# Designing a nanobody against a bacterial VOC domain-containing protein

Target, a bacterial VOC domain-containing protein: MITGLAHTGICVPDCAAAVAFYREVLGLQVLSPPFVMAGNAIRDDMGGLVSDPTMKAAIVGLPGDGDRVLEVIEYLNIEGSGHRAAAALSDHGLTHVALICDDLDSTRADLESKGVRFLVDGIAEVARVRTTWFADPWGVVFILVEKSRPERPYFAQWD

Starting nanobody (the binder, numbered sequentially): EVQLVESGGGLVQTGGSLRLSCTASGSNIGINQAGWYRQVPGTQYELVAGILSDGTTAYEDSVKGRFTISRDNAKNTLYLQMNSLKPEDTGMYYCAGPDEDKERFSWGQGTQVTVSS

Structure prediction before any mutation:
Amino acid sequence: MITGLAHTGICVPDCAAAVAFYREVLGLQVLSPPFVMAGNAIRDDMGGLVSDPTMKAAIVGLPGDGDRVLEVIEYLNIEGSGHRAAAALSDHGLTHVALICDDLDSTRADLESKGVRFLVDGIAEVARVRTTWFADPWGVVFILVEKSRPERPYFAQWD
Amino acid sequence: EVQLVESGGGLVQTGGSLRLSCTASGSNIGINQAGWYRQVPGTQYELVAGILSDGTTAYEDSVKGRFTISRDNAKNTLYLQMNSLKPEDTGMYYCAGPDEDKERFSWGQGTQVTVSS
Repeated sequence: MITGLAHTGICVPDCAAAVAFYREVLGLQVLSPPFVMAGNAIRDDMGGLVSDPTMKAAIVGLPGDGDRVLEVIEYLNIEGSGHRAAAALSDHGLTHVALICDDLDSTRADLESKGVRFLVDGIAEVARVRTTWFADPWGVVFILVEKSRPERPYFAQWD
Repeated sequence: EVQLVESGGGLVQTGGSLRLSCTASGSNIGINQAGWYRQVPGTQYELVAGILSDGTTAYEDSVKGRFTISRDNAKNTLYLQMNSLKPEDTGMYYCAGPDEDKERFSWGQGTQVTVSS
């Protein structure tokens, strides 16, 4: 029985650089620093998907958010291809990661001051949440969400 | 009560050797899957060497062939043997490993390695 959604994996060309961006620019915490993942256990797990993988992996997230974290992966022995930066959200597949914030105006202003590229000119209100969109340096698309009712789930903001 | 304590740093001449130790105290910090990190002031931490629970090791390219990570589970101690030291190896060295209670890696306070020409 599936009991929850957990981590999201992000493949990057440089794990340390990506971790630095998520920590210093996005304010996420480094729960697990870049660490080596290789050997028989990794081959048993994913050797059918990636040939003899050797990787650095890190976990970034927030304290108390359980398994809802980002796993940042750099393959050391396999050359990755370019990324689909600015890919259309209407392309089939995974499109974006959502981040919750407490004050969208100040959060956007802070990220802009740190050089983050926003994909839209301002903040919109959709389904009783306020939103804005940005991309990270590796082309991962994020939506920032400010909930009208922070104590309620994202999908339950009306009444 | 539960902590990682590094030792074995110091001042050494180019070409010299040092052996760093990291002793874990407490039941919730593992050294079966742990690593050595270093920081030159004003830079990010970098993984120097890591060891996995099955004994697999990995090293940063600049230290391959010169550094060896190992562990002694009976003593709850992680080691880094550093040979053929270069001035570029100067920095603060930390050990880090999973901490079940904190739900993140825990870090030692570090030991300074200084390599003089």

All structures and effects on binding described here are computed rather than measured, and they may be mistaken.

## CDR3 and the residues around target Phe35

The first mutant is E103K/F105M. In the binder's CDR3, Glu103 grazes target Leu31, while Phe105 makes a backbone-to-backbone hydrogen bond with Leu31 and rests on Ser32 and Pro33. Predicted affinity is far lower, so the starting design stays. No reliable binding mode emerges. Methionine lacks a flat ring to lay against proline, but the charge reversal could also be responsible.

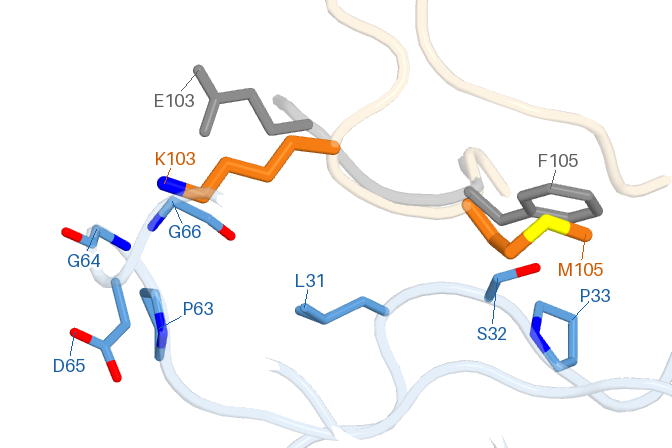
F105M and E103K overlaid on the earlier pose near target Leu31–Pro33 and Pro63–Gly66, with old side chains gray, new ones orange and target residues blue. Here and below, any dashes link polar atoms that lie close in one sampled model; the discussion ignores those that don't recur across predictions.

In G35A/D54N/F105N, the same phenylalanine changes along with two binder residues in marginal contact: CDR1 Gly35, near target Phe35, and CDR2 Asp54, near target Ala41. The mutant is markedly inferior by the score and is discarded. Its placement is uncertain, plausibly because a small polar amide cannot replace the ring covering target Pro33.

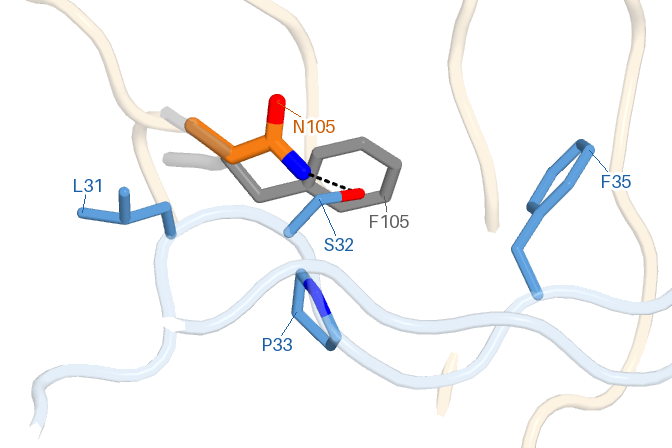
F105N beside target Leu31, Ser32, Pro33 and Phe35.

G50K/L52K puts two lysines in CDR2, where Gly50 lightly contacts target Phe35 and Leu52 lies against Phe35 and Met37. The pair is predicted to be strongly deleterious and is dropped. The complex cannot be modelled with confidence. Burying charges against these nonpolar side chains would cost them their hydration, a likely penalty.

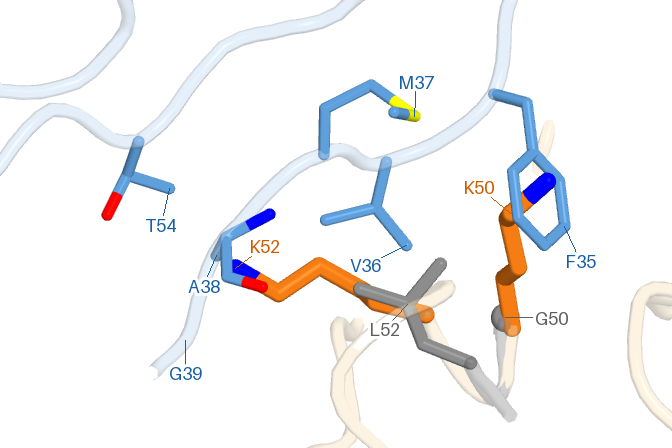
L52K and G50K overlaid on the earlier pose, with target Phe35–Gly39 and Thr54.

Q33Y/L52I/F105I alters three packing residues of the binder: CDR1 Gln33 on target Phe35, Leu52 on Phe35 and Met37, and Phe105 on Ser32 and Pro33. This mutant is predicted to bind much more weakly and is set aside. It has no dependable pose. Both isoleucines preserve hydrophobicity but branch close to the backbone, so shape may matter, although the tyrosine could equally be at fault.

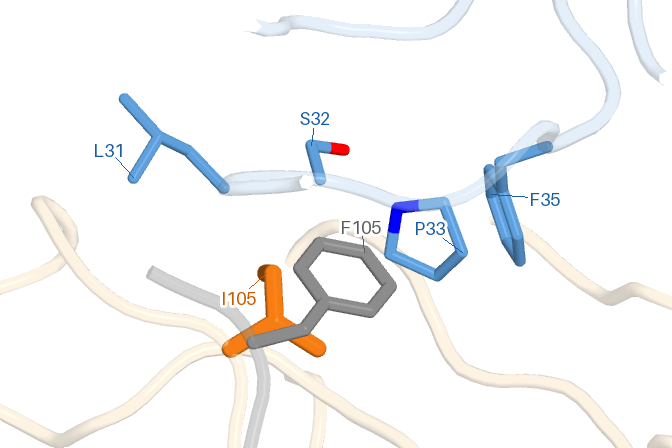
F105I overlaid on the earlier pose beside target Leu31–Pro33 and Phe35.

## The CDR1 and CDR2 face

G35H/D54E gives binder Gly35, at the edge of target Phe35, a ring, and lengthens Asp54, which only brushes target Ala41. The modelled interface deteriorates, though less severely than in the preceding mutants, and neither substitution is kept. The docking is again uncertain. Glutamate retains the charge, so crowding by histidine is a reasonable but unproven explanation.

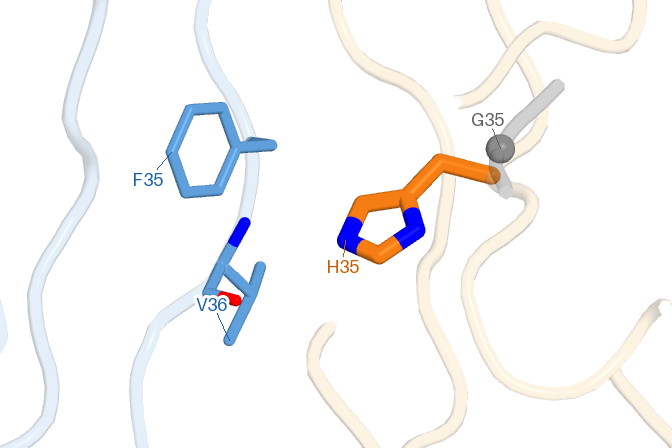
G35H with target Phe35 and Val36.

Next, G50V/D54I places branched hydrophobic side chains at two CDR2 positions that make only faint contact, with target Phe35 and Ala41 respectively. Predicted affinity falls sharply, and the starting design stands. No convincing complex forms in the model. Valine, like lysine before it, may need room that only glycine leaves at position 50.

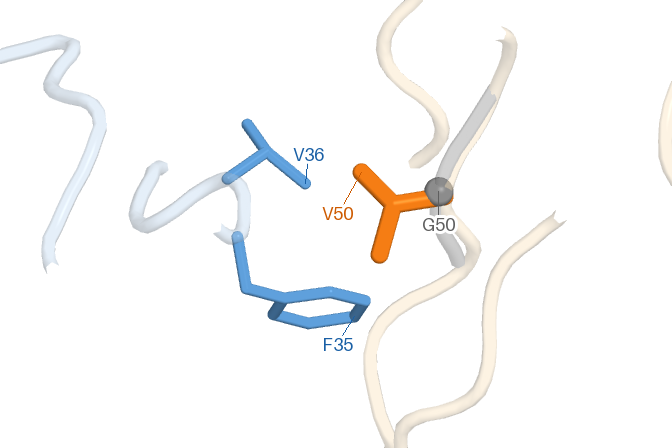
G50V overlaid on the earlier pose next to target Phe35 and Val36.

G35D/G50N/D54L replaces both binder glycines bordering target Phe35, together with Asp54 near target Ala41. The score rates it far inferior, and it is abandoned. Its orientation on the target is unresolved. A glycine's slight contact need not mean space to fill: the missing side chain may be what lets the target's ring approach.

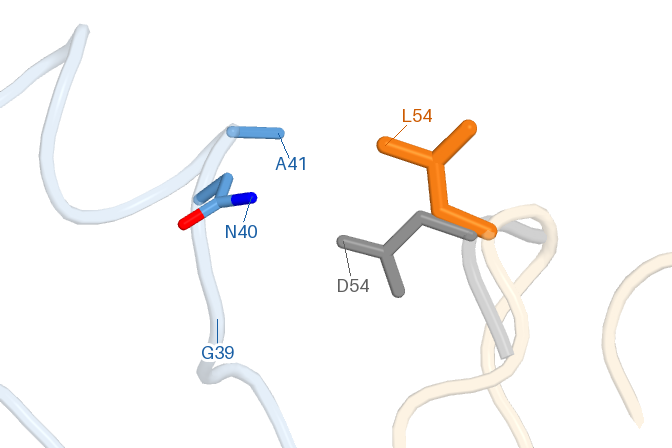
D54L overlaid on the earlier pose beside target Gly39, Asn40 and Ala41.

A34P/G35K/F105L changes binder Ala34 and Gly35, both just within reach of target Phe35, and Phe105, which covers target Ser32 and Pro33. Much weaker binding is predicted, so nothing is retained. The model offers no trustworthy contacts. Proline may disturb the binder's strand, lysine may crowd Phe35, and leucine removes the aromatic face; these effects cannot be separated.

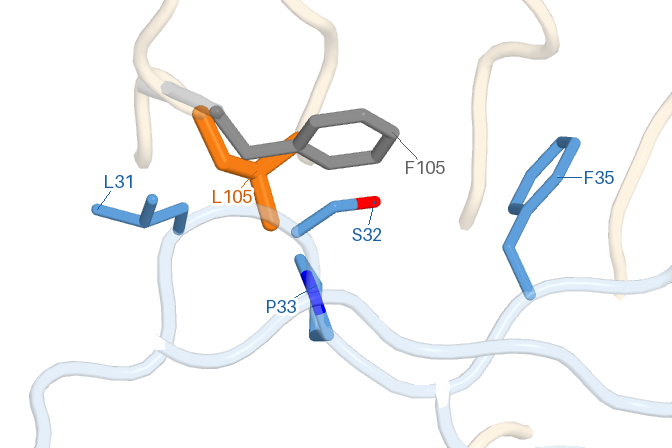
F105L overlaid on the earlier pose with target Leu31–Pro33 and Phe35.

In A34V/I51R, both original binder residues have only glancing contact with target Phe35. The combination is predicted to be highly deleterious and is rejected. No pose is well supported. Ile51 typically points into a nanobody's own core, so arginine there may disrupt the support beneath CDR2.

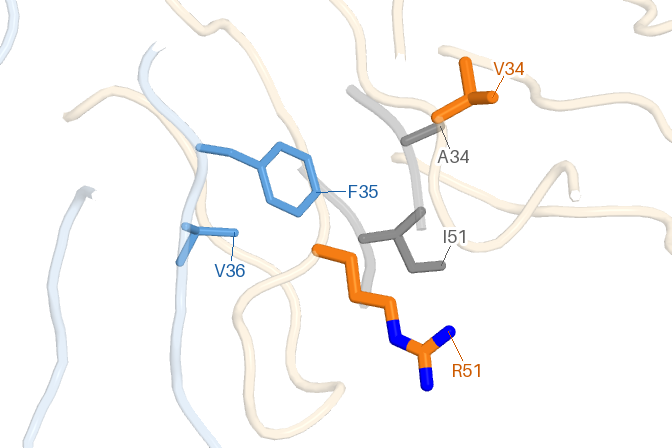
A34V and I51R overlaid on the earlier pose near target Phe35 and Val36.

## The flanks of the site and the approach to Phe35

T56S/R104S shortens CDR2 Thr56, which skims target Ala38 and Gly39, and CDR3 Arg104, which hydrogen-bonds to target Gln29 and lies along Leu31. The modelled interface deteriorates greatly, and the mutant is not kept. Its binding mode is unclear. Serine is probably too short to cover Leu31, although the lost threonine methyl could contribute.

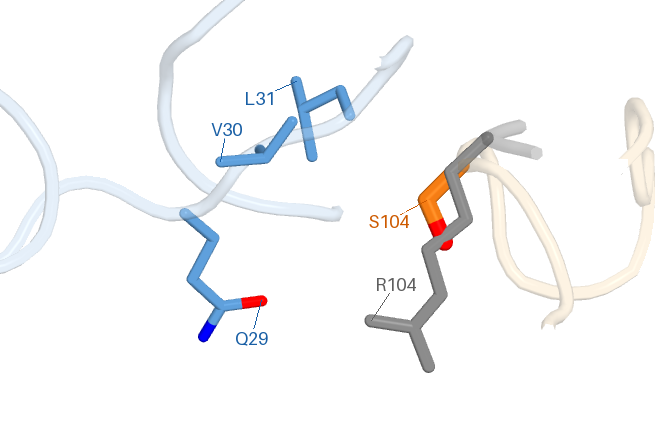
R104S beside target Gln29, Val30 and Leu31.

D54V/T56S/E103W involves only peripheral binder residues, which lightly touch target Ala41, Ala38 and Gly39, and Leu31, respectively. Predicted affinity is nevertheless much lower, leaving the starting design in place. The mutant cannot be docked reliably, and the sparse original contacts do not explain why.

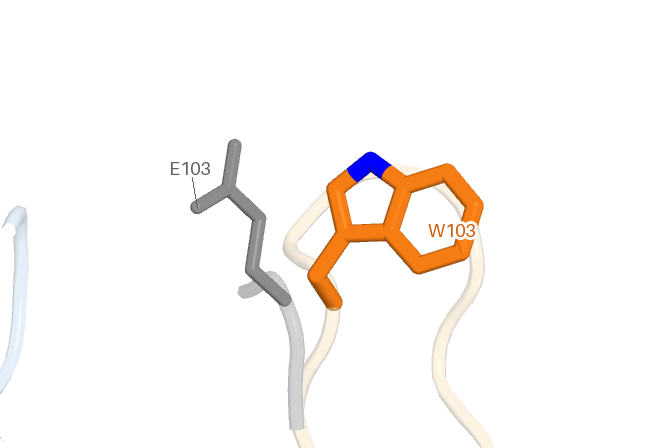
E103W overlaid on the earlier pose, with no target residue close enough to be drawn.

G35D/I51M revisits two binder positions on the fringe of target Phe35. It is inferior by a wide margin on the score and is discarded. The pose is again doubtful. Methionine is a fairly mild exchange for isoleucine, making an acid beside the target's ring the likelier problem.

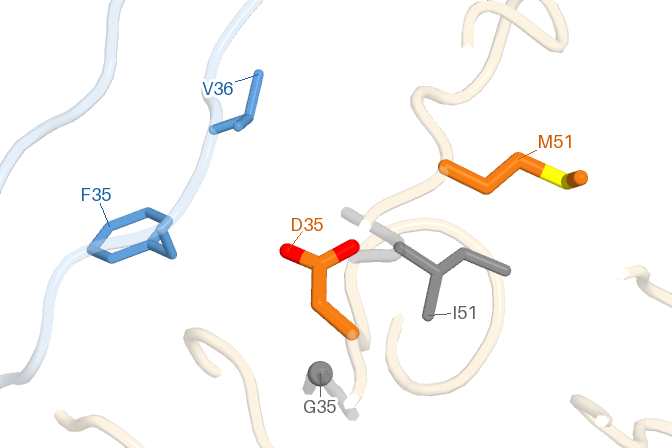
G35D and I51M with target Phe35 and Val36.

The single substitution Q33K replaces a CDR1 glutamine that leans on target Phe35. It is predicted to bind more tightly and becomes the best design so far. Lys33 keeps the contact with Phe35. Its long, flexible hydrocarbon stem may fit the ring better while leaving the charge in water; a cation–π attraction is also possible, though not established.

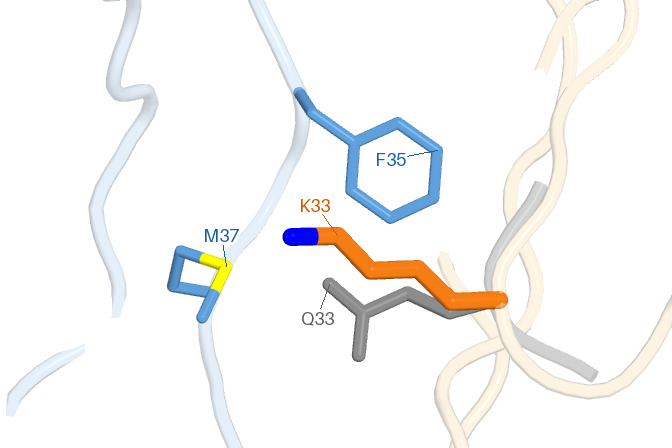
Q33K beside target Phe35 and Met37.

On this Lys33 background, A34W/R104M changes binder Ala34, still scarcely touching target Phe35, and Arg104, which now rests on target Leu31 without the Gln29 hydrogen bond. The modelled interface improves, and both substitutions are carried forward. Met104 continues to pack against Leu31, suggesting that a long nonpolar segment is what this spot needs. Trp34 gains no appreciable target contact and may act within the binder, but neither substitution can be credited alone.

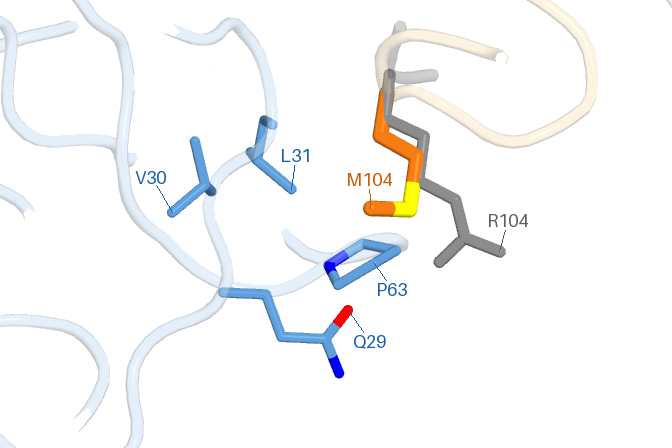
R104M with target Gln29–Leu31 and Pro63.

## The target's Pro63–Gly66 loop and the Val36 region

In the best design so far, binder Glu103 lies against target Pro63 and hydrogen-bonds to the Gly64 backbone, while Ile51 remains marginal to target Phe35. I51Y/E103R changes both. Far weaker binding is predicted, and neither is adopted. No credible pose remains. Arginine's side chain cannot accept a hydrogen bond as glutamate's can, and tyrosine may overfill the space beneath CDR2.

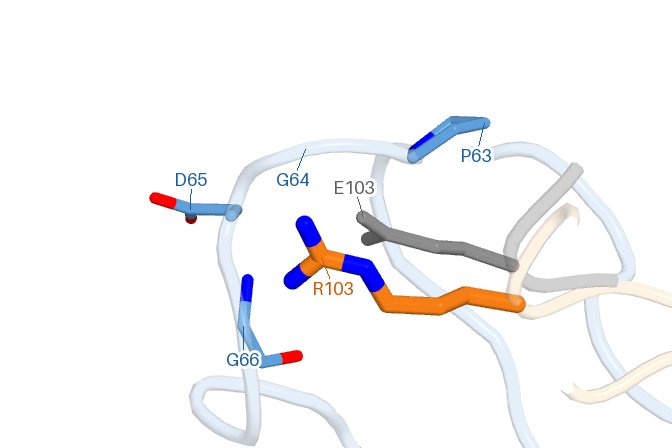
E103R overlaid on the earlier pose beside target Pro63–Gly66.

K33V/D54F/E103L makes three charged binder residues hydrophobic: Lys33 on target Phe35, Asp54 near Ala41, and Glu103 at Pro63 and Gly64. The set is predicted to be severely deleterious and is dropped. Its placement is unreliable. Valine may fall short of Phe35, and leucine offers the Gly64 backbone no side-chain hydrogen bond.

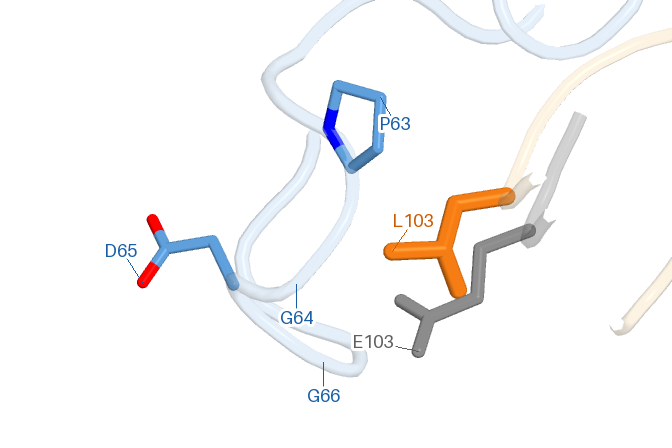
E103L overlaid on the earlier pose with target Pro63–Gly66.

I51V/L52P/T56V reshapes CDR2, where Leu52 spans target Phe35 and Met37, Ile51 grazes Phe35, and Thr56 grazes Ala38 and Gly39. Predicted affinity is lower, so the best design so far is unchanged. The valines keep their predecessors' light contacts, but Pro52 reaches Phe35 without Met37. That loss is the likeliest cause, and a new contact between binder Gln44 and target Ala16 does not make up for it.

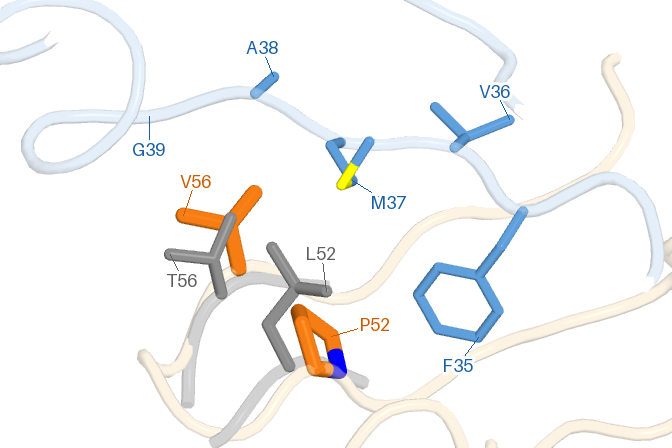
L52P and T56V along target Phe35–Gly39.

I31S/N32Y/A58V combines two CDR1 positions that have no persistent target contact with CDR2 Ala58, which sits against target Val36. The mutant is superior by the score, and all three substitutions are retained. Val58 keeps the Val36 contact, perhaps filling the space more fully with its extra methyl groups. Ser31 and Tyr32 remain off the interface, though an indirect effect through the loop cannot be excluded.

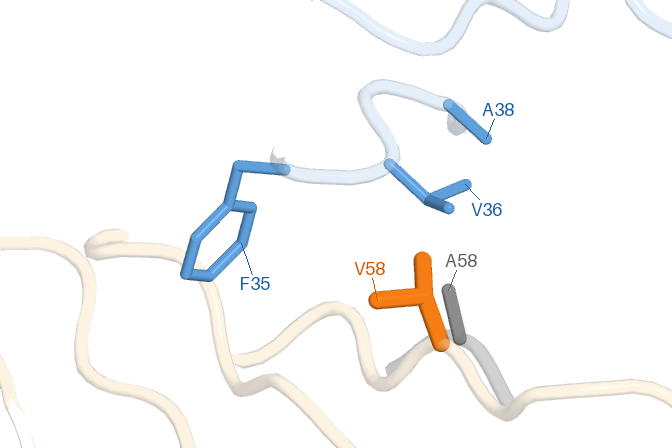
A58V beside target Phe35, Val36 and Ala38.

## What the target wants from a binder

The best design overall carries I31S/N32Y/Q33K/A34W/A58V/R104M. It is far superior to the starting nanobody by the score, and its interface is predicted with confidence.

Final sequence: EVQLVESGGGLVQTGGSLRLSCTASGSNIGSYKWGWYRQVPGTQYELVAGILSDGTTVYEDSVKGRFTISRDNAKNTLYLQMNSLKPEDTGMYYCAGPDEDKEMFSWGQGTQVTVSS

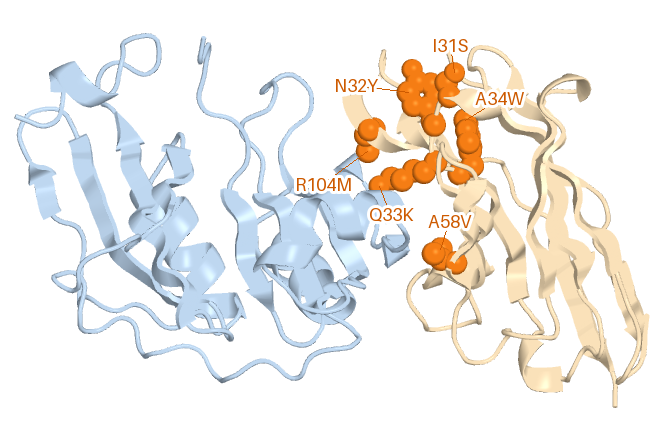
The final complex, with the target pale blue, the binder pale orange and side chains that differ from the start shown as orange spheres.

The predictions favor a binder that wraps the largely nonpolar stretch from target Leu31 to Met37. Target Phe35 is central, packed by binder Lys33, Leu47, Leu52 and Phe105. Lysine is preferred to glutamine at 33, the only substitution tested alone, and leucine at 52 also reaches target Met37. Nonpolar Leu47 and Val58 cover target Val36.

Around target Pro33, the models favor aromatic side chains: Phe105 and the framework residues Tyr37 and Trp107, the latter two never varied. Hydrogen bonds to the target's backbone complete the fit, from the Phe105 backbone to Leu31, from Tyr37 to Pro34, and from Glu103 to Gly64. Position 104 appears to need a side chain long enough to lie on target Leu31, with no need for a charge.

The predictions argue against adding side chains at binder Gly35 or Gly50, removing the ring at 105, shortening Leu52, or putting basic or hydrophobic residues at 103. Every mutant that replaces Ile51 or Asp54 is also predicted to bind more weakly, despite their slight target contacts. These cautions all come from combined substitutions, so they apply less firmly to any one position.